# Designing a nanobody against a RelE/ParE family toxin

The target is a gammaproteobacterial toxin of the RelE/ParE family, part of a type II toxin-antitoxin system. The binding site combines a helical face with neighbouring β-strands.

Target sequence: MLTFGLEQADAYAAGMLERFTRIAEQPRLYQGIDHIRPGMRRSVYGAHAIYYREDGDGVLIVRILRGRDVSVALREGGET

Starting nanobody (VHH): QVQLVESGGGLVQAGGSLRLSCAASGRTSGVYKTGWFRQAPGKEREFVAVVILDVDITDYAHSVKGRFTISRDNAKNTVYLQMNSLKPEDTAVYYCAVGNTITIRHKYDYWGQGTQVTVSS

This is the structural model for those sequences.
Amino acid sequence: MLTFGLEQADAYAAGMLERFTRIAEQPRLYQGIDHIRPGMRRSVYGAHAIYYREDGDGVLIVRILRGRDVSVALREGGET
Amino acid sequence: QVQLVESGGGLVQAGGSLRLSCAASGRTSGVYKTGWFRQAPGKEREFVAVVILDVDITDYAHSVKGRFTISRDNAKNTVYLQMNSLKPEDTAVYYCAVGNTITIRHKYDYWGQGTQVTVSS
């Protein structure tokens, strides 16, 4: 039965959307990483890290990346 | 700047299907979400569907859930909206849009020109 995996994926997606809401409401709740990128913050959800920054109009998502590739991706992803 | 071009609109009978395409060109780095919106005559533009590109998480307006599917083709920088079981109330101009704010149903920075979808009874 393959539907079990789809239900877990749906729960993960719903949890991540709830995390977005939390970040929008309290953007300074999660860790600042100014030493990597000035003004950037990181919120870890499950296997992913959500990289974002505050902007005058709200909160901007910079990237959502898996696990330990994060620091390397941010340094290389400066082009993005 | 990013440029968005919708295609695939047209006239279809109720119960039919259409697939809309949103082709992106220009600077697509830093785009976090691609959404579909629609606007019927005399009504406000409304959210239809969104895909979050880094993680392929999707969300849908209640009125289209189960009938519409958003998907993407990374190789072509294209996002699709498959519309099945179409109803006359789905008649609208459909727009694709992209943005990078954390809200998923609001605050889109770049918009396409729109494509007309007309569903006859």
């Amino acid at each position: 039965m393959l539907t079990f995996g789809l239900e877990q994926a749906d729960a993960y997606a719903a949890g991540m959307l709830e995390r977005f809401t939390r970040i929008a409401e309290q953007p300074r709740l999660y860790q600042g990483i100014d030493h990597i990128r000035p003004g950037m913050r990181r919120s870890v959800y499950g296997a992913h890290a959500i990289y974002y920054r505050e902007d005058g109009d709200g909160v901007l998502i910079v990237r959502i990346l898996r696990g330990r590739d994060v620091s390397v991706a941010l340094r290389e992803g400066g082009e993005t | 700047q990013v440029q968005l071009v919708e295609s695939g609109g047209g006239l279809v009978q109720a119960g039919g299907s259409l697939r809309l395409s949103c082709a992106a060109s220009g600077r697509t780095s830093g785009v976090y979400k691609t959404g579909w919106f629609r606007q019927a005559p005399g009504k406000e533009r409304e959210f239809v569907a969104v895909v979050i590109l880094d993680v392929d998480i999707t969300d849908y307006a209640h009125s289209v859930k189960g009938r519409f599917t958003i998907s993407r083709d990374n190789a072509k920088n294209t996002v699709y909206l498959q519309m099945n079981s179409l109803k006359p109330e789905d008649t609208a101009v459909y727009y694709c849009a992209v943005g990078n704010t954390i809200t998923i149903r609001h605050k889109y920075d770049y918009w396409g020109q729109g494509t007309q979808v007309t569903v006859s009874s």

Numbering runs sequentially along each chain, without an antibody numbering scheme. The helical face includes the target's Ala13, Met16, Leu17, Phe20, Ile23 and Ala24, while the strands supply His48, Gly58 to Ile61, Arg63 and Ile64.

All structures and binding effects here are computed, not measured. Each trial mutates the current lead, the best design so far, and is compared with it.

## Trial 1: T103N

The binder's Thr103, in CDR3, makes no lasting contact with the target. Compared with the starting design, T103N shows a predicted gain in affinity and becomes the current lead. Asn103 has no steady partner either, so the contacts do not explain the gain.

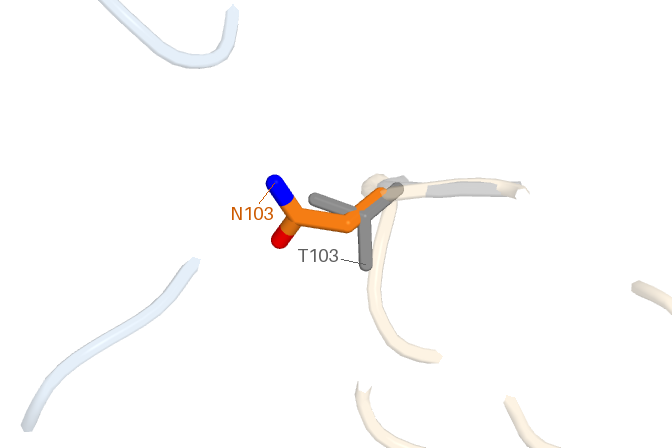
T103N, with no target residue near enough to draw; close-ups show old side chains in gray, new ones in orange and target residues in blue. Here and below, any dashes link polar atoms that lie close in one sampled model; some don't hold up in repeat predictions, and the text doesn't count them.

## Trial 2: Y32D and I52L

The binder's Tyr32 (CDR1) rests against the target's Phe20, Ile61 and Ile64, and its Ile52 (CDR2) also meets Phe20. Together, Y32D and I52L make predicted binding far worse. Leu52 still reaches Phe20, but Asp32 retains only Ile61. A short, charged side chain probably suits this nonpolar patch poorly, though either mutation could contribute.

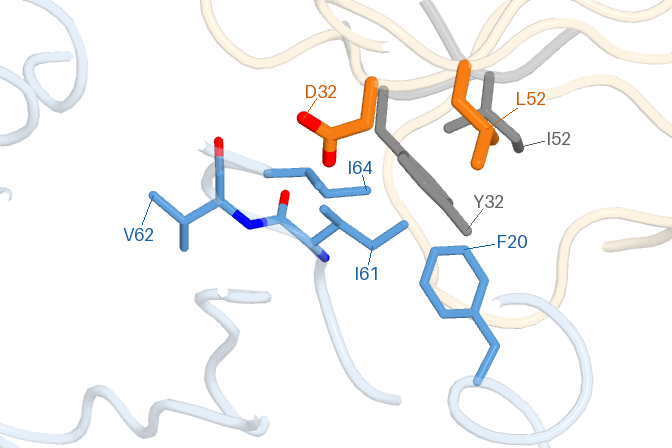
Y32D and I52L with target Phe20, Ile61, Val62 and Ile64.

## Trial 3: I52T and D59V

In CDR2, Ile52 contacts the target's Phe20, while Asp59 grazes the target's Leu17. In silico, I52T with D59V should lower affinity sharply. The variant cannot be placed reliably on the target. Threonine may cover Phe20 less well than isoleucine, but the two effects cannot be separated.

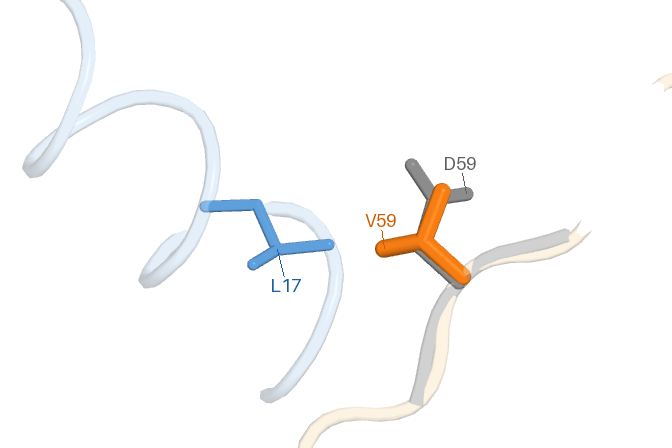
D59V near target Leu17, with the variant superposed on the earlier pose.

## Trial 4: D54E

The binder's Asp54 (CDR2) lies against the target's Arg63 and Ile64, forming a salt bridge to the former and a hydrogen bond to the latter's backbone. The D54E variant is predicted to bind about as tightly as the current lead, which stays. Glu54 preserves these interactions, suggesting that the carboxylate can work at either length.

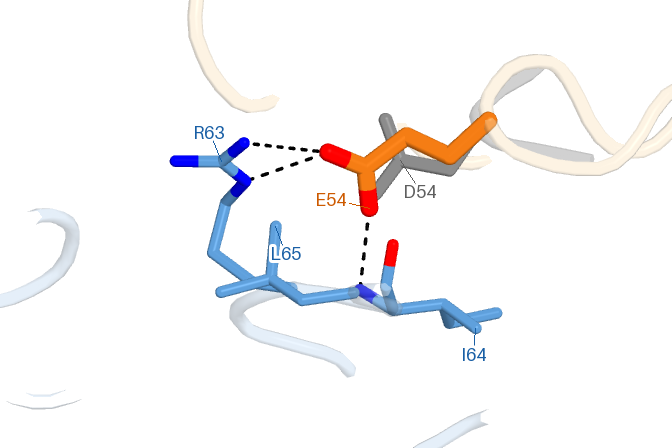
D54E with target Arg63, Ile64 and Leu65.

## Trial 5: I102S

The binder's Ile102 (CDR3) nestles among the target's Phe20, Ile23, Ala24, Val59 and Ile61, and pairs backbone to backbone with Val59. The modelled binding of I102S is judged far worse. No dependable pose emerges. Serine could still offer the backbone hydrogen bond, so the likely loss is the hydrophobic bulk between helix and strand.

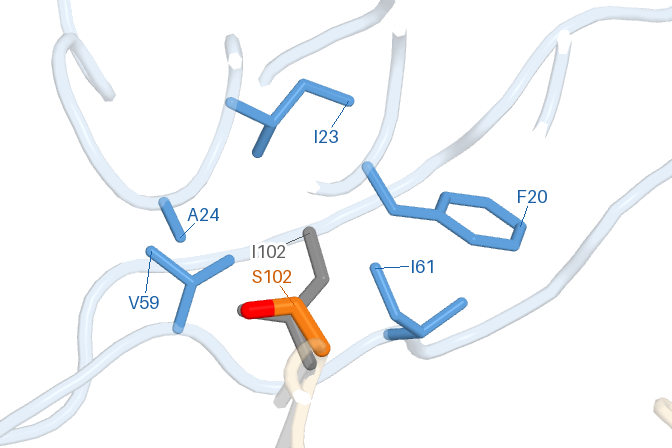
I102S with target Phe20, Ile23, Ala24, Val59 and Ile61.

## Trial 6: I57F and T101S

The binder's Ile57 (CDR2) covers the target's Ala13, Met16 and Leu17, while its Thr101 (CDR3) brushes the target's Val59 and Leu60. With I57F and T101S in place, the target is predicted to be engaged less well. Both new residues keep the old partners, and the binder's Asn100 even gains a hydrogen bond to the backbone of target Ile61. These contacts leave the decline unexplained.

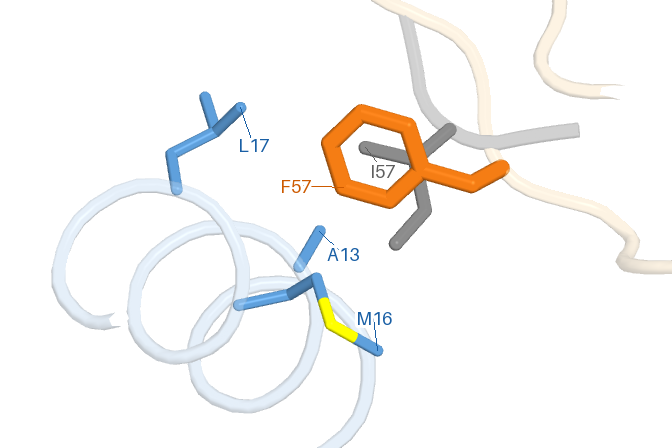
I57F with target Ala13, Met16 and Leu17.

## Trial 7: Y32V and D54Y

The binder's Tyr32 touches the target's Phe20, Ile61 and Ile64, and its Asp54 bonds to Arg63 and the Ile64 backbone. Against the current lead, Y32V with D54Y shows a large predicted loss of affinity. Its position on the target is uncertain. Valine offers less nonpolar surface and tyrosine cannot form the salt bridge, so either could be responsible.

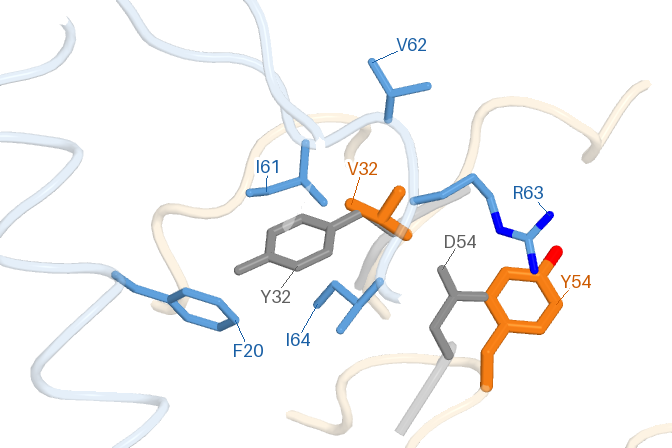
D54Y and Y32V, superposed on the earlier pose, with target Phe20 and Ile61 to Ile64.

## Trial 8: T101N

The binder's Thr101 only skims the target's Val59 and Leu60. T101N improves predicted binding and is carried forward. Asn101 donates a hydrogen bond to the backbone of the target's Asp57. Its amide reaches farther than threonine's hydroxyl, which plausibly accounts for the gain.

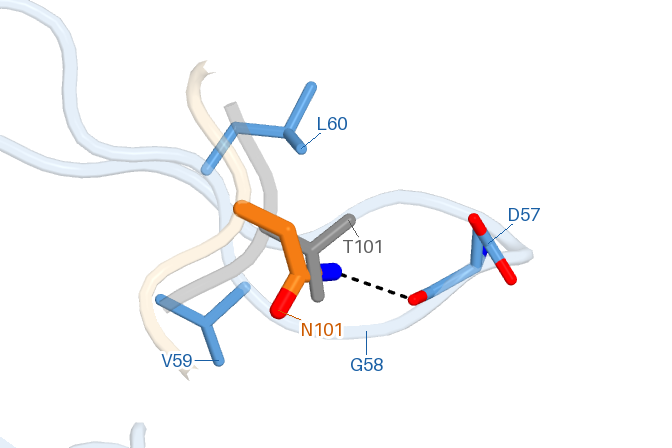
T101N with target Asp57, Gly58, Val59 and Leu60.

## Trial 9: D59E and N100S

In the current lead, Asp59 contacts the target's Leu17, and Asn100 (CDR3) shares a backbone hydrogen bond with the target's Ile61. In silico, D59E with N100S should raise affinity, and both join the lead. Glu59 only grazes Leu17, whereas Ser100 keeps the backbone bond and adds contact with the target's Leu60. The smaller residue may fit the strand more closely, though this trial cannot divide the credit.

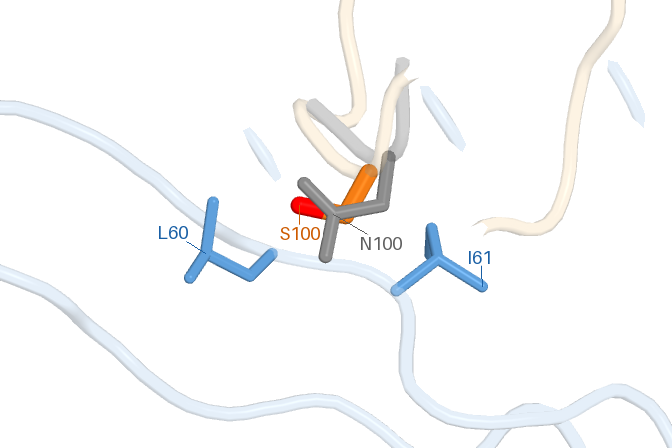
N100S with target Leu60 and Ile61.

## Trial 10: Y32Q

The binder's Tyr32 now leans on the target's Phe20 and Ile61. Taken alone, Y32Q is expected to bind far less tightly than the current lead. No reliable complex is predicted. Glutamine is fairly long, but its polar amide is probably a poor substitute for a ring against these hydrophobic residues.

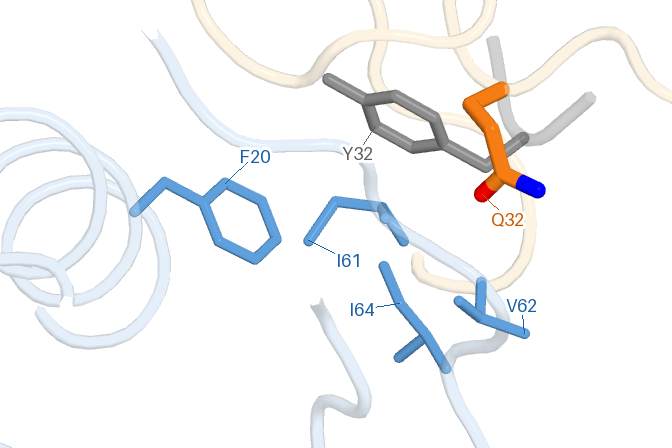
Y32Q with target Phe20, Ile61, Val62 and Ile64.

## Trial 11: Y32I

This mutation also replaces the binder's ring beside target Phe20 and Ile61. The modelled binding of Y32I is judged about equivalent, and the lead keeps tyrosine. Ile32 contacts the target's Ile61 and Val62. Elsewhere, binder Asp54 and Glu59 settle against target Arg63 and Leu17 respectively, while Ser100 leaves Leu60. A sizeable aliphatic group can apparently stand in for the ring.

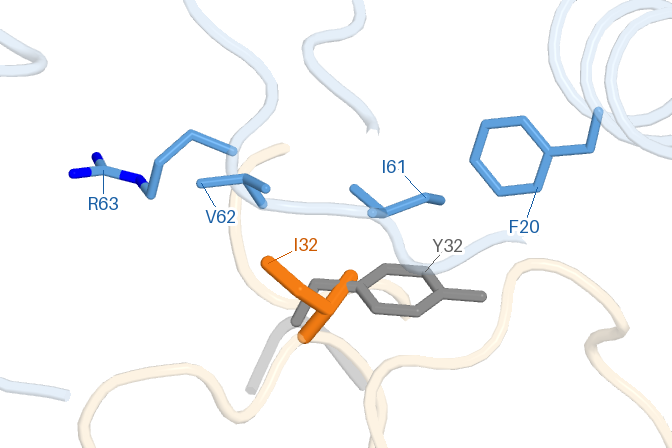
Y32I with target Phe20, Ile61, Val62 and Arg63.

## Trial 12: S100V

The binder's Ser100 touches the target's Leu60 and pairs with the Ile61 backbone. With S100V in place, predicted engagement is far poorer. The pose shifts, and Val100 loses the backbone bond and scarcely reaches Leu60. Binder Asp54 lets go of target Ile64, Ile57 trades Leu17 for Tyr12, and Ile52 picks up Met16 and Leu17. Since both asparagine and serine allow the backbone pairing, valine's nonpolar β-branch may be what obstructs it.

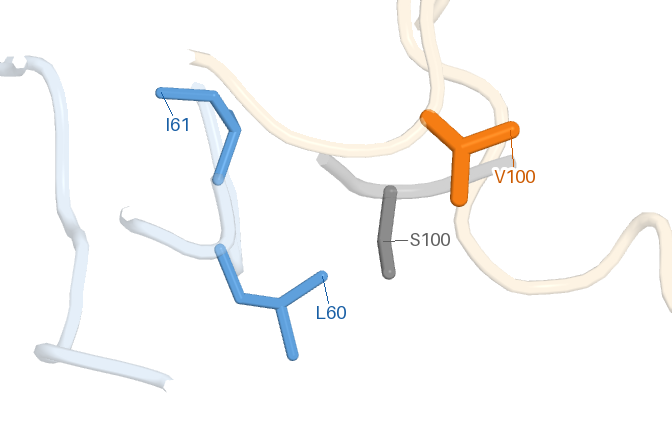
S100V with target Leu60 and Ile61.

## Trial 13: E59D

The binder's Glu59 makes glancing contact with the target's Leu17. Compared with the current lead, E59D shows essentially no change in predicted affinity, so glutamate stays. Asp59 has no steady target contact. Because this reversion leaves Ser100 in place, it points to N100S as the main source of the gain in trial 9.

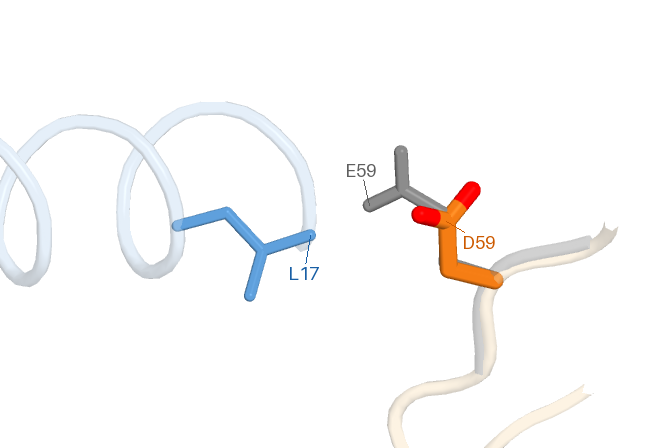
E59D with target Leu17.

## Trial 14: S100V and I104V

In CDR3, Ser100 meets the target's Leu60 and the Ile61 backbone, while Ile104 lies on the target's Leu17 and Phe20. S100V with I104V makes predicted binding far worse. The pose shifts, Val100 again lacks the backbone bond, and Val104 lands on the target's Ala24 and Glu25. CDR2 slides much as in trial 12, and binder Ile102 loses target Ile23. S100V alone already causes a large predicted loss, so the effect of I104V remains unknown.

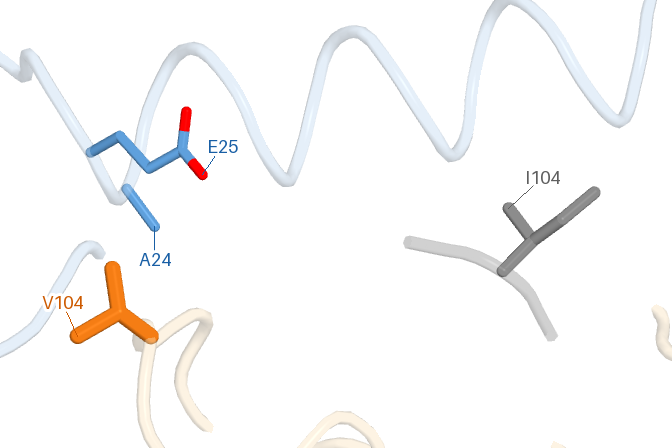
I104V with target Ala24 and Glu25, the old binder superposed on the new pose.

## Trial 15: G30L and I52M

The binder's Gly30 (CDR1) just reaches the target's Ile61, and its Ile52 sits against Phe20. In silico, G30L with I52M should lower affinity greatly. The variant has no trustworthy placement. Leucine may restrict a loop that relies on glycine's flexibility, or methionine may fit Phe20 poorly; neither is tested alone.

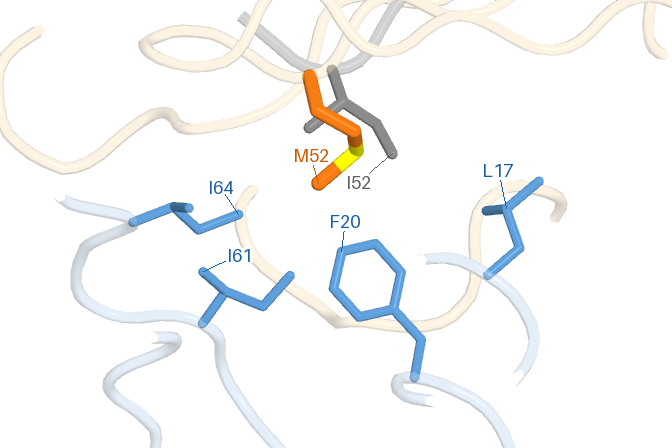
I52M with target Leu17, Phe20, Ile61 and Ile64.

## Trial 16: Y32A

The binder's Tyr32 spans the target's Phe20 and Ile61. Taken alone, Y32A is expected to bind much less tightly than the current lead. The model settles on no convincing arrangement. Read alongside glutamine and isoleucine, alanine suggests that this position needs size as well as hydrophobicity.

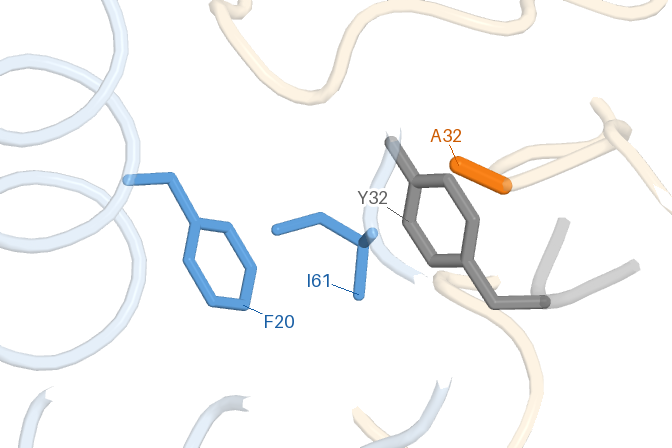
Y32A with target Phe20 and Ile61.

## Trial 17: V55S

The binder's Val55 (CDR2) fits against the target's Met16, His48 and Ile64. The modelled binding of V55S is judged far worse. Ser55 holds no steady contact, the pose moves, and binder Ser100 loses target Leu60. Valine's methyl groups probably help seat CDR2 between helix and strands in a way that a hydroxyl cannot.

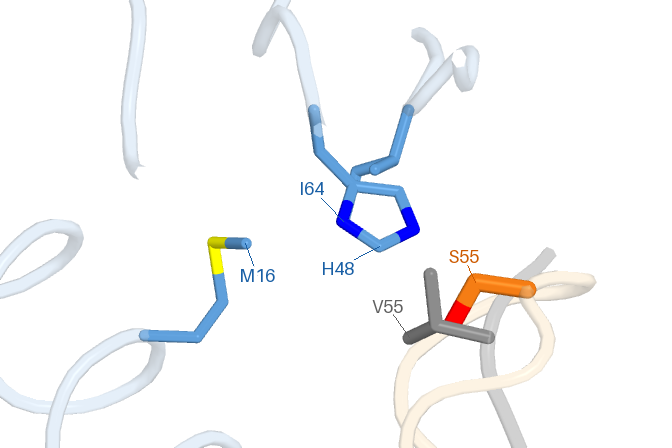
V55S with target Met16, His48 and Ile64.

## The resulting design

The overall best is the design from trial 9, carrying D59E, N100S, N101 in place of Thr101, and T103N. It is predicted to bind far better than the start, with a confidently modelled interface. The Asn101 hydrogen bond seen in trial 8 is not among its steady contacts, so that explanation remains tentative.

Final sequence: QVQLVESGGGLVQAGGSLRLSCAASGRTSGVYKTGWFRQAPGKEREFVAVVILDVDITEYAHSVKGRFTISRDNAKNTVYLQMNSLKPEDTAVYYCAVGSNINIRHKYDYWGQGTQVTVSS

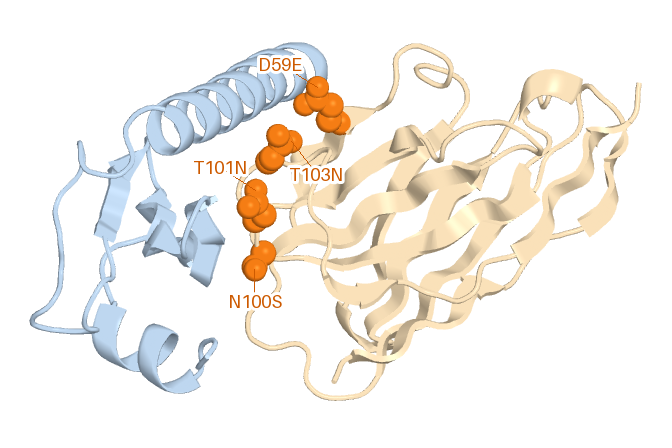
The final complex, with the target in pale blue, the binder in pale orange and side chains that differ from the start as orange spheres.

## What this target wants from a binder

The predictions favor hydrophobic coverage around the target's Phe20 and Ile61. On the binder, that means isoleucine at 102, a large nonpolar side chain such as tyrosine or isoleucine at 32, and valine at 55. Ile52, Ile57 and Ile104 complete the contact with the helix, though their individual importance is not isolated.

Along the strands, the predictions favor backbone pairing of binder positions 100 and 102 with target Ile61 and Val59, with serine preferred at 100. Either aspartate or glutamate at binder position 54 can meet target Arg63. Asparagine is favored at binder positions 101 and 103, while 59 accepts either acidic residue.

The changes predicted to be most clearly worth avoiding are small or polar replacements at binder positions 32, 55 and 102, and valine at 100.